# Substitutions in an antibody Fv designed against V-type ATP synthase subunit F

The target is V-type ATP synthase subunit F from Candidatus Methanosuratincola: MKIFFVGSPQLADGYKIAGVDPIAVATEDDFLQALQSLASNEEAGIVLMDSDYASAVKGKVEKLKIRSKLPVFIEVPGRKTGAAVDLKAMISRIMGVNV

The starting Fv is: VH: QVQLLESGGKLVKPGGSLRLSCAASGFTFSKYAMIWIRQAPGKGLEWISYIKGNGDIIIYADSLMGRFTISRDNAKNSLYLQMNSLRTEDTAVYYCARLGVVKIIRNLRFFSIDHWGQGTLVTVSS VL: DIVMTQSPLSLPVTPGEPASISCRSSQSSSLLGINNLLEWYLQKPGQSPQLLIYLASNRFSGVPDRFSGSGSGTDFTLKISRVEAEDAGVYYCMQHSFDGLTFGGGTKVEIK

Co-folded model of the target and the binder:
């Protein structure tokens, strides 16, 4: 089972360093299509979604969360939060929580 | 060799029910998403439904209005389509098909319909 | 809903001549700058459909090099450089979307 991140290129590098497979996107259409591709990926266990993108297409994100048992789609803080996020601590909590 | 063989198509009256089966062989069935596609006589192709290899995601075309149910039995290498409340416009050849990975780019997988069954004819007529 | 429009609906072609089929989508389908979740299928008379082109321009295994696909965004073209008798059939474009798969209406290629 792999953990993916889908979101802005600026955040993607941090996730890569933290051992998460990043998918950098520049548009909402690319974001949605990356989620669709990862939904069909049998090796995907958890998909972390940049909340800046997820909030812009909330209806489709909610549909995907409802119809998918695996992977689990989880929203994470985006670039616009402005606050420093301890990615390793967050990822460790997600990995340790049985979702 | 990958093989997909549909069965169960027959003449059914409107309002009736019918279950189609698709027997798969020549590949690890549980690792592949499967779909149903239909083609009315003289008409084009219409996607019906999708089921992920592990069964964790199922998607239906909106036009079906909840009348059809896709399922799979990975132990039997079989895909099913349960069709209820059949209408004359459901008359078609029904194809079972496999979605295979055709490309991987930057950790994303791209899927295409790489194998089709021969089809089974469903006729809905009074 | 995505609408896929093919033209022409019917295309009579003399053997050895080129053929060109157009597909237009109501919605763009690119991913990460990668051209297009657009595919082409051929259904020969009396047969099941078969994959010809994936990702707008890539030939599937075993497809002759006389077939080529091009286009981006919403406008796509399938070309056959020299039509052969075995190329007769109905050609469908297809697009992946968030909520499923959508086929075009088909283009019937007839020899002569």
């Amino acid at each position: 089972m792999k953990i993916f991140f889908v979101g802005s290129p600026q955040l993607a590098d941090g996730y890569k360093i933290a051992g998460v497979d990043p998918i950098a996107v520049a548009t909402e259409d690319d974001f949605l299509q990356a989620l669709q591709s990862l939904a069909s990926n049998e090796e995907a266990g958890i998909v972390l979604m940049d909340s800046d993108y997820a909030s812009a297409v909330k209806g489709k994100v909610e549909k995907l969360k409802i119809r998918s048992k695996l992977p689990v789609f989880i929203e994470v803080p985006g670039r616009k939060t402005g606050a420093a996020v301890d990615l390793k601590a967050m990822i460790s909590r997600i990995m340790g929580v049985n979702v | 060799q990958v093989q997909l063989l549909e069965s169960g198509g027959k003449l059914v009256k409107p309002g009736g029910s019918l279950r189609l089966s698709c027997a798969a062989s020549g590949f690890t069935f549980s690792k592949y998403a499967m779909i149903w596609i239909r083609q009315a006589p003289g008409k084009g192709l219409e996607w019906i439904s999708y089921i992920k290899g592990n069964g964790d995601i199922i998607i239906y075309a909106d036009s079906l209005m909840g009348r059809f149910t896709i399922s799979r039995d990975n132990a039997k290498n079989s895909l099913y389509l349960q069709m209820n409340s059949l209408r004359t416009e459901d008359t078609a050849v029904y194809y079972c098909a496999r979605l295979g990975v055709v490309k991987i780019i930057r950790n994303l997988r791209f899927f295409s319909i790489d194998h089709w069954g021969q089809g089974t004819l469903v006729t809905v007529s009074s | 809903d995505i609408v896929m429009t093919q033209s022409p609906l019917s295309l009579p072609v003399t053997p050895g001549e080129p053929a060109s089929i157009s597909c237009r989508s109501s919605q763009s389908s690119s991913l990460l700058g990668i051209n297009n979740l657009l595919e082409w299928y051929l259904q020969k008379p009396g047969q099941s459909p078969q994959l010809l082109i994936y990702l707008a321009s890539n030939r599937f295994s075993g497809v002759p090099d006389r077939f080529s696909g091009s286009g981006s965004g919403t406008d796509f073209t399938l070309k056959i450089s020299r039509v052969e008798a075995e190329d007769a059939g109905v050609y469908y474009c297809m697009q992946h979307s968030f909520d499923g798969l959508t086929f075009g209406g088909g283009t019937k290629v007839e020899i002569k």

Numbering is sequential along each chain. Binder residues are marked VH or VL, and unmarked residues belong to the target. All structures and outcomes are computed, with no laboratory measurement behind them.

The site spans a strand around Ile23, helical residues from Asp30 to Ser40 and from Lys60 to Arg67, and the loops following them. CDR-H3 covers Ile23 and Ser37, CDR-H2 lies across Ala39 and Arg67 to Leu70, CDR-L1 meets Asp30, and CDR-L3 faces the basic Lys60, Lys63 and Arg67.

Trial 1. The substitutions are VH Ala33Gln + VL Leu32Phe. The alanine has no stable contact, and the leucine backbone hydrogen-bonds to Asp30. The bottom line is improved predicted binding, and both are kept. The glutamine meets Ser40, which loses its bond from VH Tyr50, while the phenylalanine retains the backbone bond and reaches Val25. Either larger side chain may help by covering more surface.

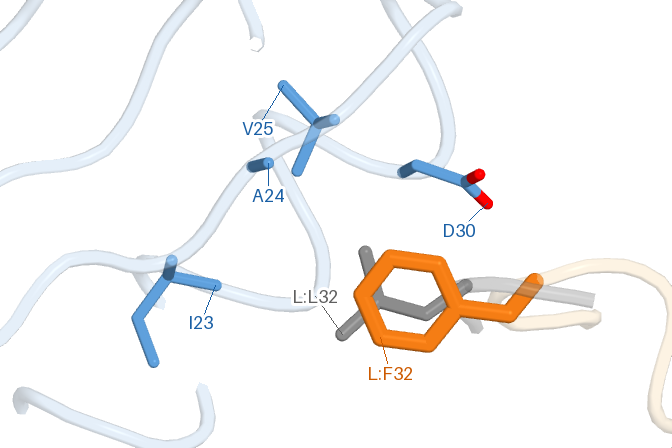
VL Leu32Phe near Val25 and Asp30, with the old side chain gray, the new one orange and target residues blue. Only one of the repeated predictions is pictured each time, with dashes for its possible hydrogen bonds; only those that persist from model to model count as bonds in the text.

Trial 2. VL Ser30His + VL Phe32Ser replaces a serine grazing Asp30 and Gln33, and the ring against Val25. The pair compromises predicted affinity. The histidine only brushes Asp30, and the new serine keeps the backbone bond but loses Val25, suggesting that nonpolar bulk is useful here.

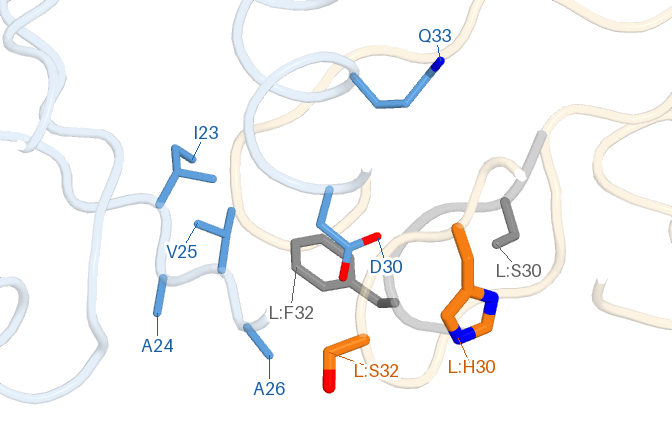
VL Ser30His + VL Phe32Ser near Val25, Asp30 and Gln33.

Trial 3. VH Lys52His + VH Asp56Glu alters a lysine bonded to the backbone of Ala39, Asn41 and Leu70, and an aspartate lying along Lys69 and Leu70. Per the model, recognition is probably severely impaired. The variant cannot be placed reliably; histidine may lack the reach to serve those backbone groups, though its effect is not isolated.

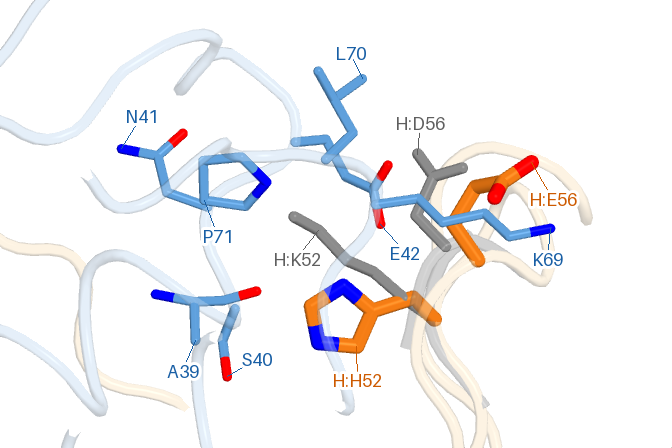
VH Lys52His + VH Asp56Glu near Ala39, Asn41, Lys69 and Leu70.

Trial 4. VL Phe98Gln + VL Asp99Trp removes a ring resting on Lys60 and Lys63, and salt bridges to Lys63 and Arg67. The prediction reads as a probable loss in affinity. The glutamine only skims Gln36 and Lys60, and tryptophan's new contacts with Gln36 and Ala39 apparently do not compensate.

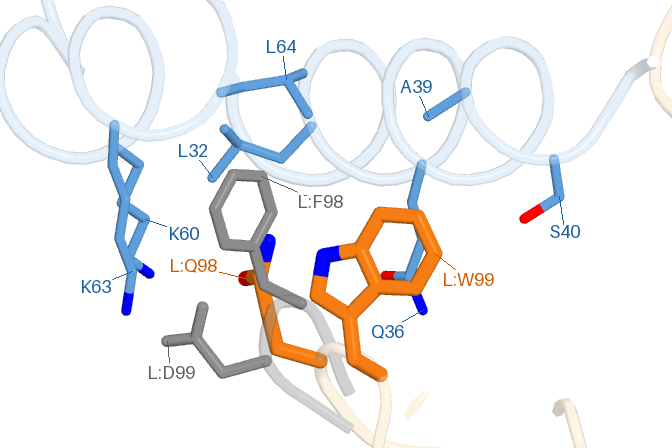
VL Phe98Gln + VL Asp99Trp near Gln36, Ala39, Lys60 and Lys63.

Trial 5. VL Phe98Lys changes only that phenylalanine, whose backbone also bonds to Gln36 and Arg67. The computed verdict is greatly reduced binding. No dependable arrangement emerges, plausibly because a positive charge replaces a nonpolar ring beside basic target residues.

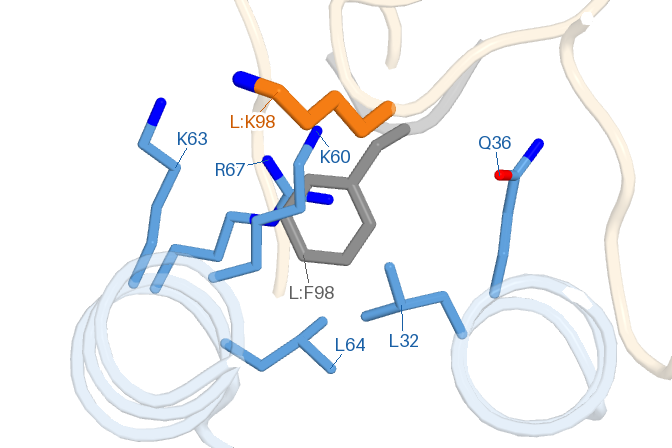
VL Phe98Lys, laid onto the earlier design's pose, near Lys60, Lys63 and Arg67.

Trial 6. VH Arg106Tyr replaces an arginine that only brushes Ile23. The variant is predicted to be a much weaker binder than the best design so far. Its placement is uncertain, and the arginine's sparse contact does not explain the loss.

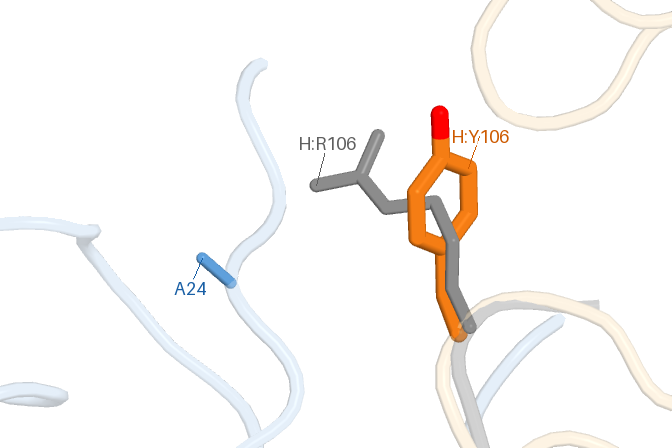
VH Arg106Tyr near Ala24.

Trial 7. VH Arg106His + VL Phe98Tyr changes the same arginine and the ring against Lys60 and Lys63. The bottom line is far poorer predicted binding. The complex cannot be modelled with confidence, and since both positions have proved sensitive alone, the added hydroxyl cannot be singled out.

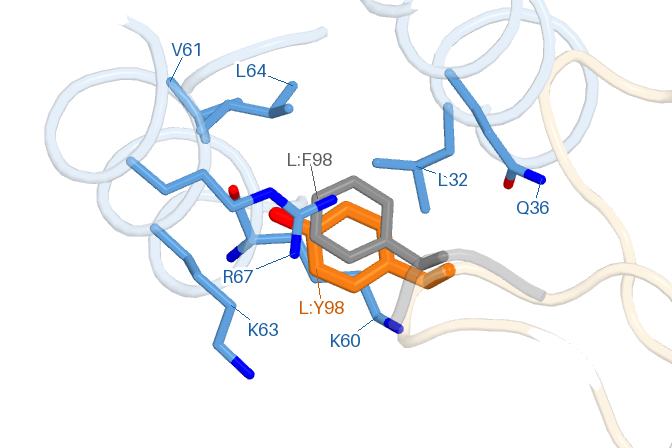
VL Phe98Tyr, laid onto the earlier design's pose, near Lys60, Lys63 and Leu64.

Trial 8. VH Ile57Phe replaces an isoleucine touching Ala39 and Ser68. Introduced alone, it greatly improves predicted affinity and is kept. The ring additionally reaches Gln36, Leu64 and Arg67, while VH Ile58 gains a backbone-to-backbone hydrogen bond with Arg67. Phenylalanine probably fills the space between the helices and seats CDR-H2 more closely.

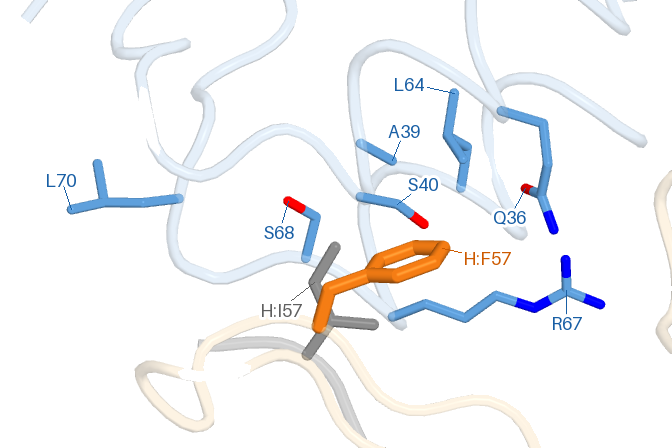
VH Ile57Phe among Gln36, Ala39, Leu64, Arg67 and Ser68.

Trial 9. VH Phe57Leu + VH Ile58Pro alters that ring and its Arg67-bonded neighbor. Per the model, recognition probably suffers badly. Leucine falls short of Gln36 and Leu64, and proline, which has no amide hydrogen and restricts the backbone, makes no bond to Arg67. Both losses may contribute.

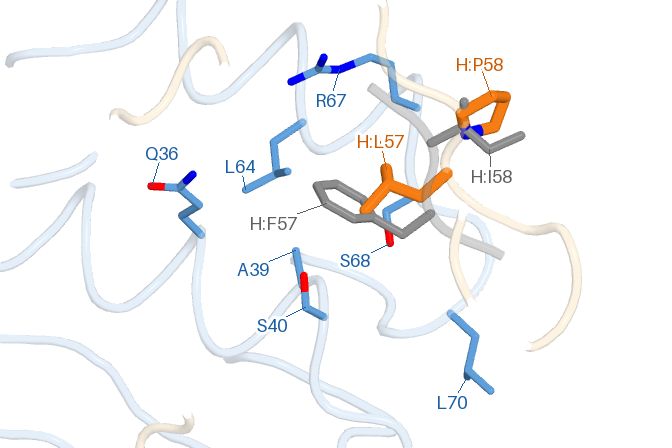
VH Phe57Leu + VH Ile58Pro near Gln36, Leu64 and Arg67.

Trial 10. VL Phe98Gln replaces a ring that now lies against target Leu32, Lys60, Lys63 and Leu64. The prediction points to a large loss in affinity. Glutamine bonds to the Lys60 backbone but gives up that packing, suggesting that the leucines and lysine stems prefer a hydrophobic partner.

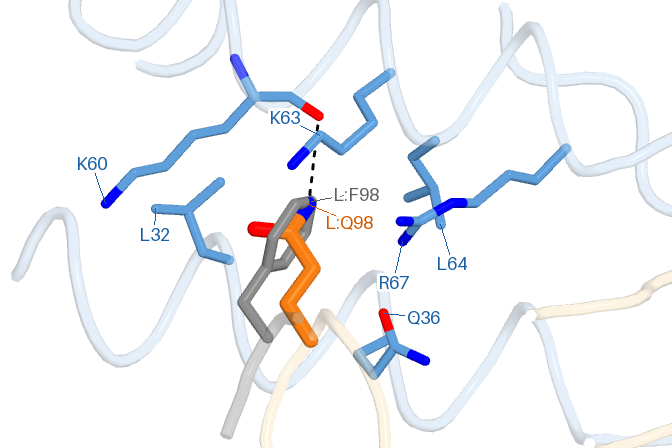
VL Phe98Gln near target Leu32, Lys60, Lys63 and Leu64.

Trial 11. VH Arg106Trp + VH Leu108Ile changes the arginine near Ile23 and a leucine seated among Ile23, Ala34, Ser37 and Leu38. The computed verdict is sharply reduced binding. Tryptophan finds no lasting contact, and isoleucine loses Ala34 and Leu38. Branching nearer the backbone may fit poorly, although removing the arginine could suffice.

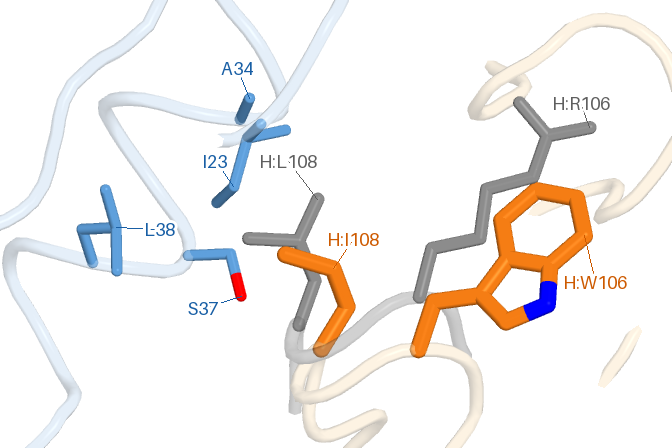
VH Arg106Trp + VH Leu108Ile with Ile23, Ala34, Ser37 and Leu38.

Trial 12. VH Tyr50Leu + VL Phe98Met replaces a tyrosine grazing Ser40 and the ring spanning target Leu32 and Leu64. The variant is a weaker predicted binder than the best design so far. The new leucine has no stable contact, while methionine touches Gln36 and Lys60 but neither target leucine. A flexible nonpolar chain seems only a partial replacement for the ring.

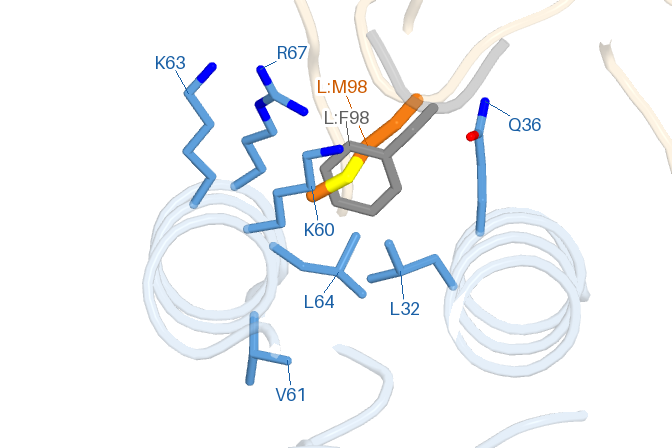
VL Phe98Met near target Leu32, Gln36, Lys60 and Leu64.

Trial 13. VH Phe57Gly + VH Leu108Ile changes the ring between Ala39 and Leu64 and the leucine against Ile23 and Leu38. The bottom line is much poorer predicted binding. Glycine scarcely reaches Arg67 and Ser68, and isoleucine again misses Leu38, so lost packing at either site is a likely cause.

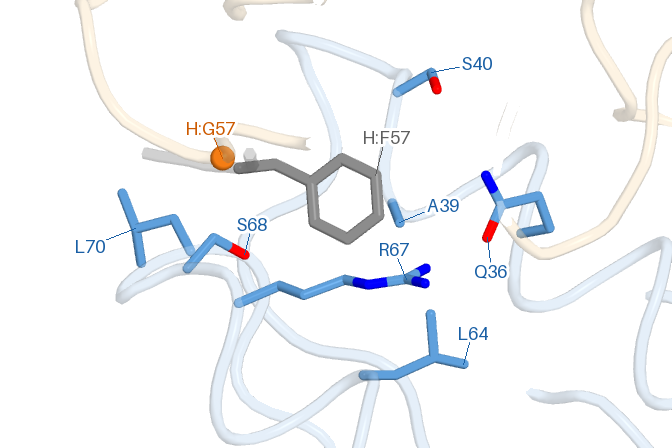
VH Phe57Gly near Ala39, Leu64, Arg67 and Ser68.

Trial 14. VH Gln33Lys + VL Asp99Val replaces a glutamine now only skimming Ser40 and the aspartate paired with Lys63 and Arg67. Together they severely compromise predicted affinity. Lysine hydrogen-bonds to Ser40, but valine makes no lasting contact. The missing salt bridges probably outweigh the new bond.

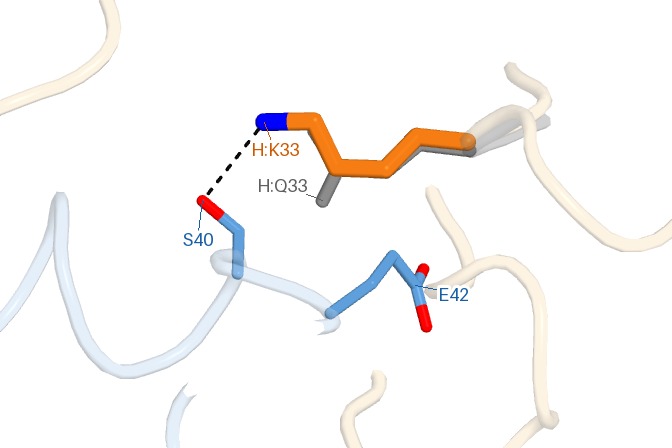
VH Gln33Lys near Ser40 and Glu42.

Trial 15. VH Lys31Leu + VH Leu108Asp changes a lysine without stable contacts and the leucine among Ile23, Ala34, Ser37 and Leu38. Per the model, recognition is probably greatly impaired. Neither new residue engages the target, and VH Arg109 loses its hydrogen bonds to Ser37 and Asn41. The cost of burying a carboxylate in this largely nonpolar patch is the likely reason.

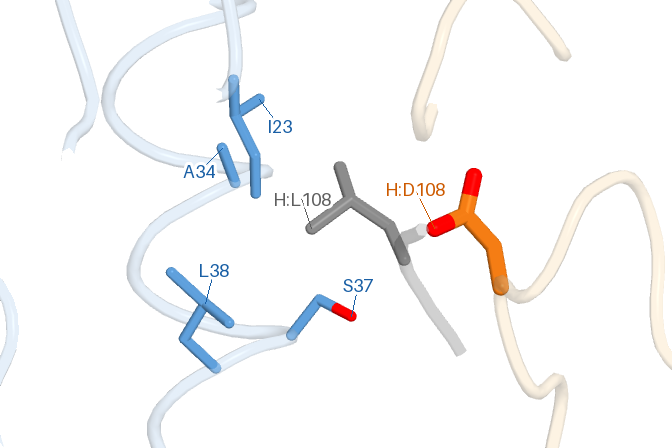
VH Leu108Asp near Ile23, Ala34, Ser37 and Leu38.

Trial 16. VH Asp56Ser + VH Ile59Val replaces an aspartate backbone-paired with Lys69 and an isoleucine against Arg67. The prediction reads as a probable gain in affinity, and both are kept. Serine retains the Lys69 pairing and adds hydrogen bonding to the Leu70 backbone, while valine preserves the Arg67 contact. A small neutral residue may suit this loop better, though neither substitution is tested alone.

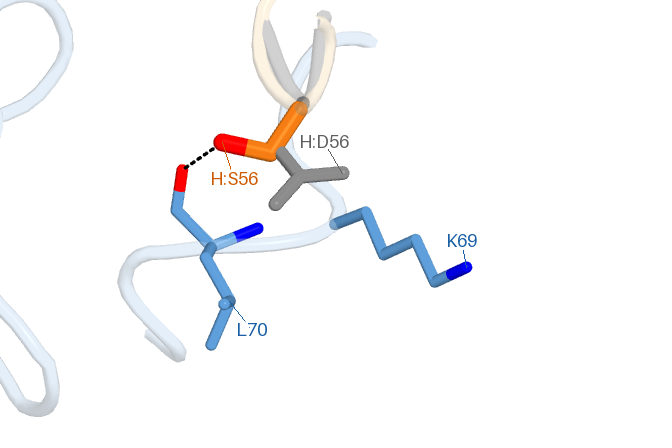
VH Asp56Ser beside Lys69 and Leu70.

Trial 17. VH Gly53Ala + VH Phe57Ile changes a glycine whose backbone bonds to Glu42 and the ring on Ala39, Leu64, Arg67 and Ser68. The computed verdict is greatly reduced binding. Alanine keeps the Glu42 bond, but isoleucine loses Leu64 and Arg67, and the VH Ile58 backbone bond disappears. Reversing trial 8 plausibly accounts for much of the loss.

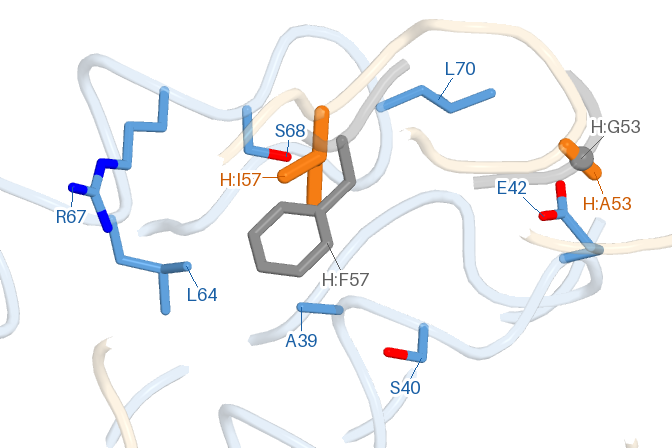
VH Gly53Ala + VH Phe57Ile near Ala39, Glu42, Leu64 and Arg67.

The best design overall comes from trial 16 and carries VH Ala33Gln + VH Asp56Ser + VH Ile57Phe + VH Ile59Val + VL Leu32Phe. Its interface is confidently modelled, and it is predicted to bind far better than the starting Fv.

Its sequence is: VH: QVQLLESGGKLVKPGGSLRLSCAASGFTFSKYQMIWIRQAPGKGLEWISYIKGNGSFIVYADSLMGRFTISRDNAKNSLYLQMNSLRTEDTAVYYCARLGVVKIIRNLRFFSIDHWGQGTLVTVSS VL: DIVMTQSPLSLPVTPGEPASISCRSSQSSSLFGINNLLEWYLQKPGQSPQLLIYLASNRFSGVPDRFSGSGSGTDFTLKISRVEAEDAGVYYCMQHSFDGLTFGGGTKVEIK

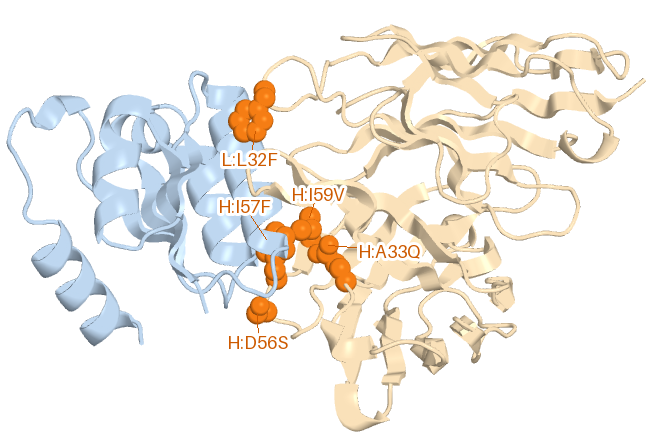
The final complex, with the target pale blue, the binder pale orange and side chains that differ from the start as orange spheres.

Against this target, the predictions favor well-fitted hydrophobic anchors: phenylalanine at VH 57 between the helices, phenylalanine at VL 98 against target Leu32 and Leu64, and leucine at VH 108 reaching Leu38. Single substitutions support the phenylalanines, whereas the leucine's case rests on paired changes. Around them, the favored polar residues are VL Asp99 opposite Lys63 and Arg67, and VH Lys52 and VH Ser56 bonding to the target backbone. VH Gln33, VH Val59 and VL Phe32 are favored as members of pairs.

The predictions argue against smaller or aliphatic side chains at VH 57, polar or positive ones at VL 98, charge or β-branching at VH 108, and removing the acid at VL 99. They also favor preserving the VH Ile58 backbone bond to Arg67 and retaining VH Arg106, despite its minimal contact.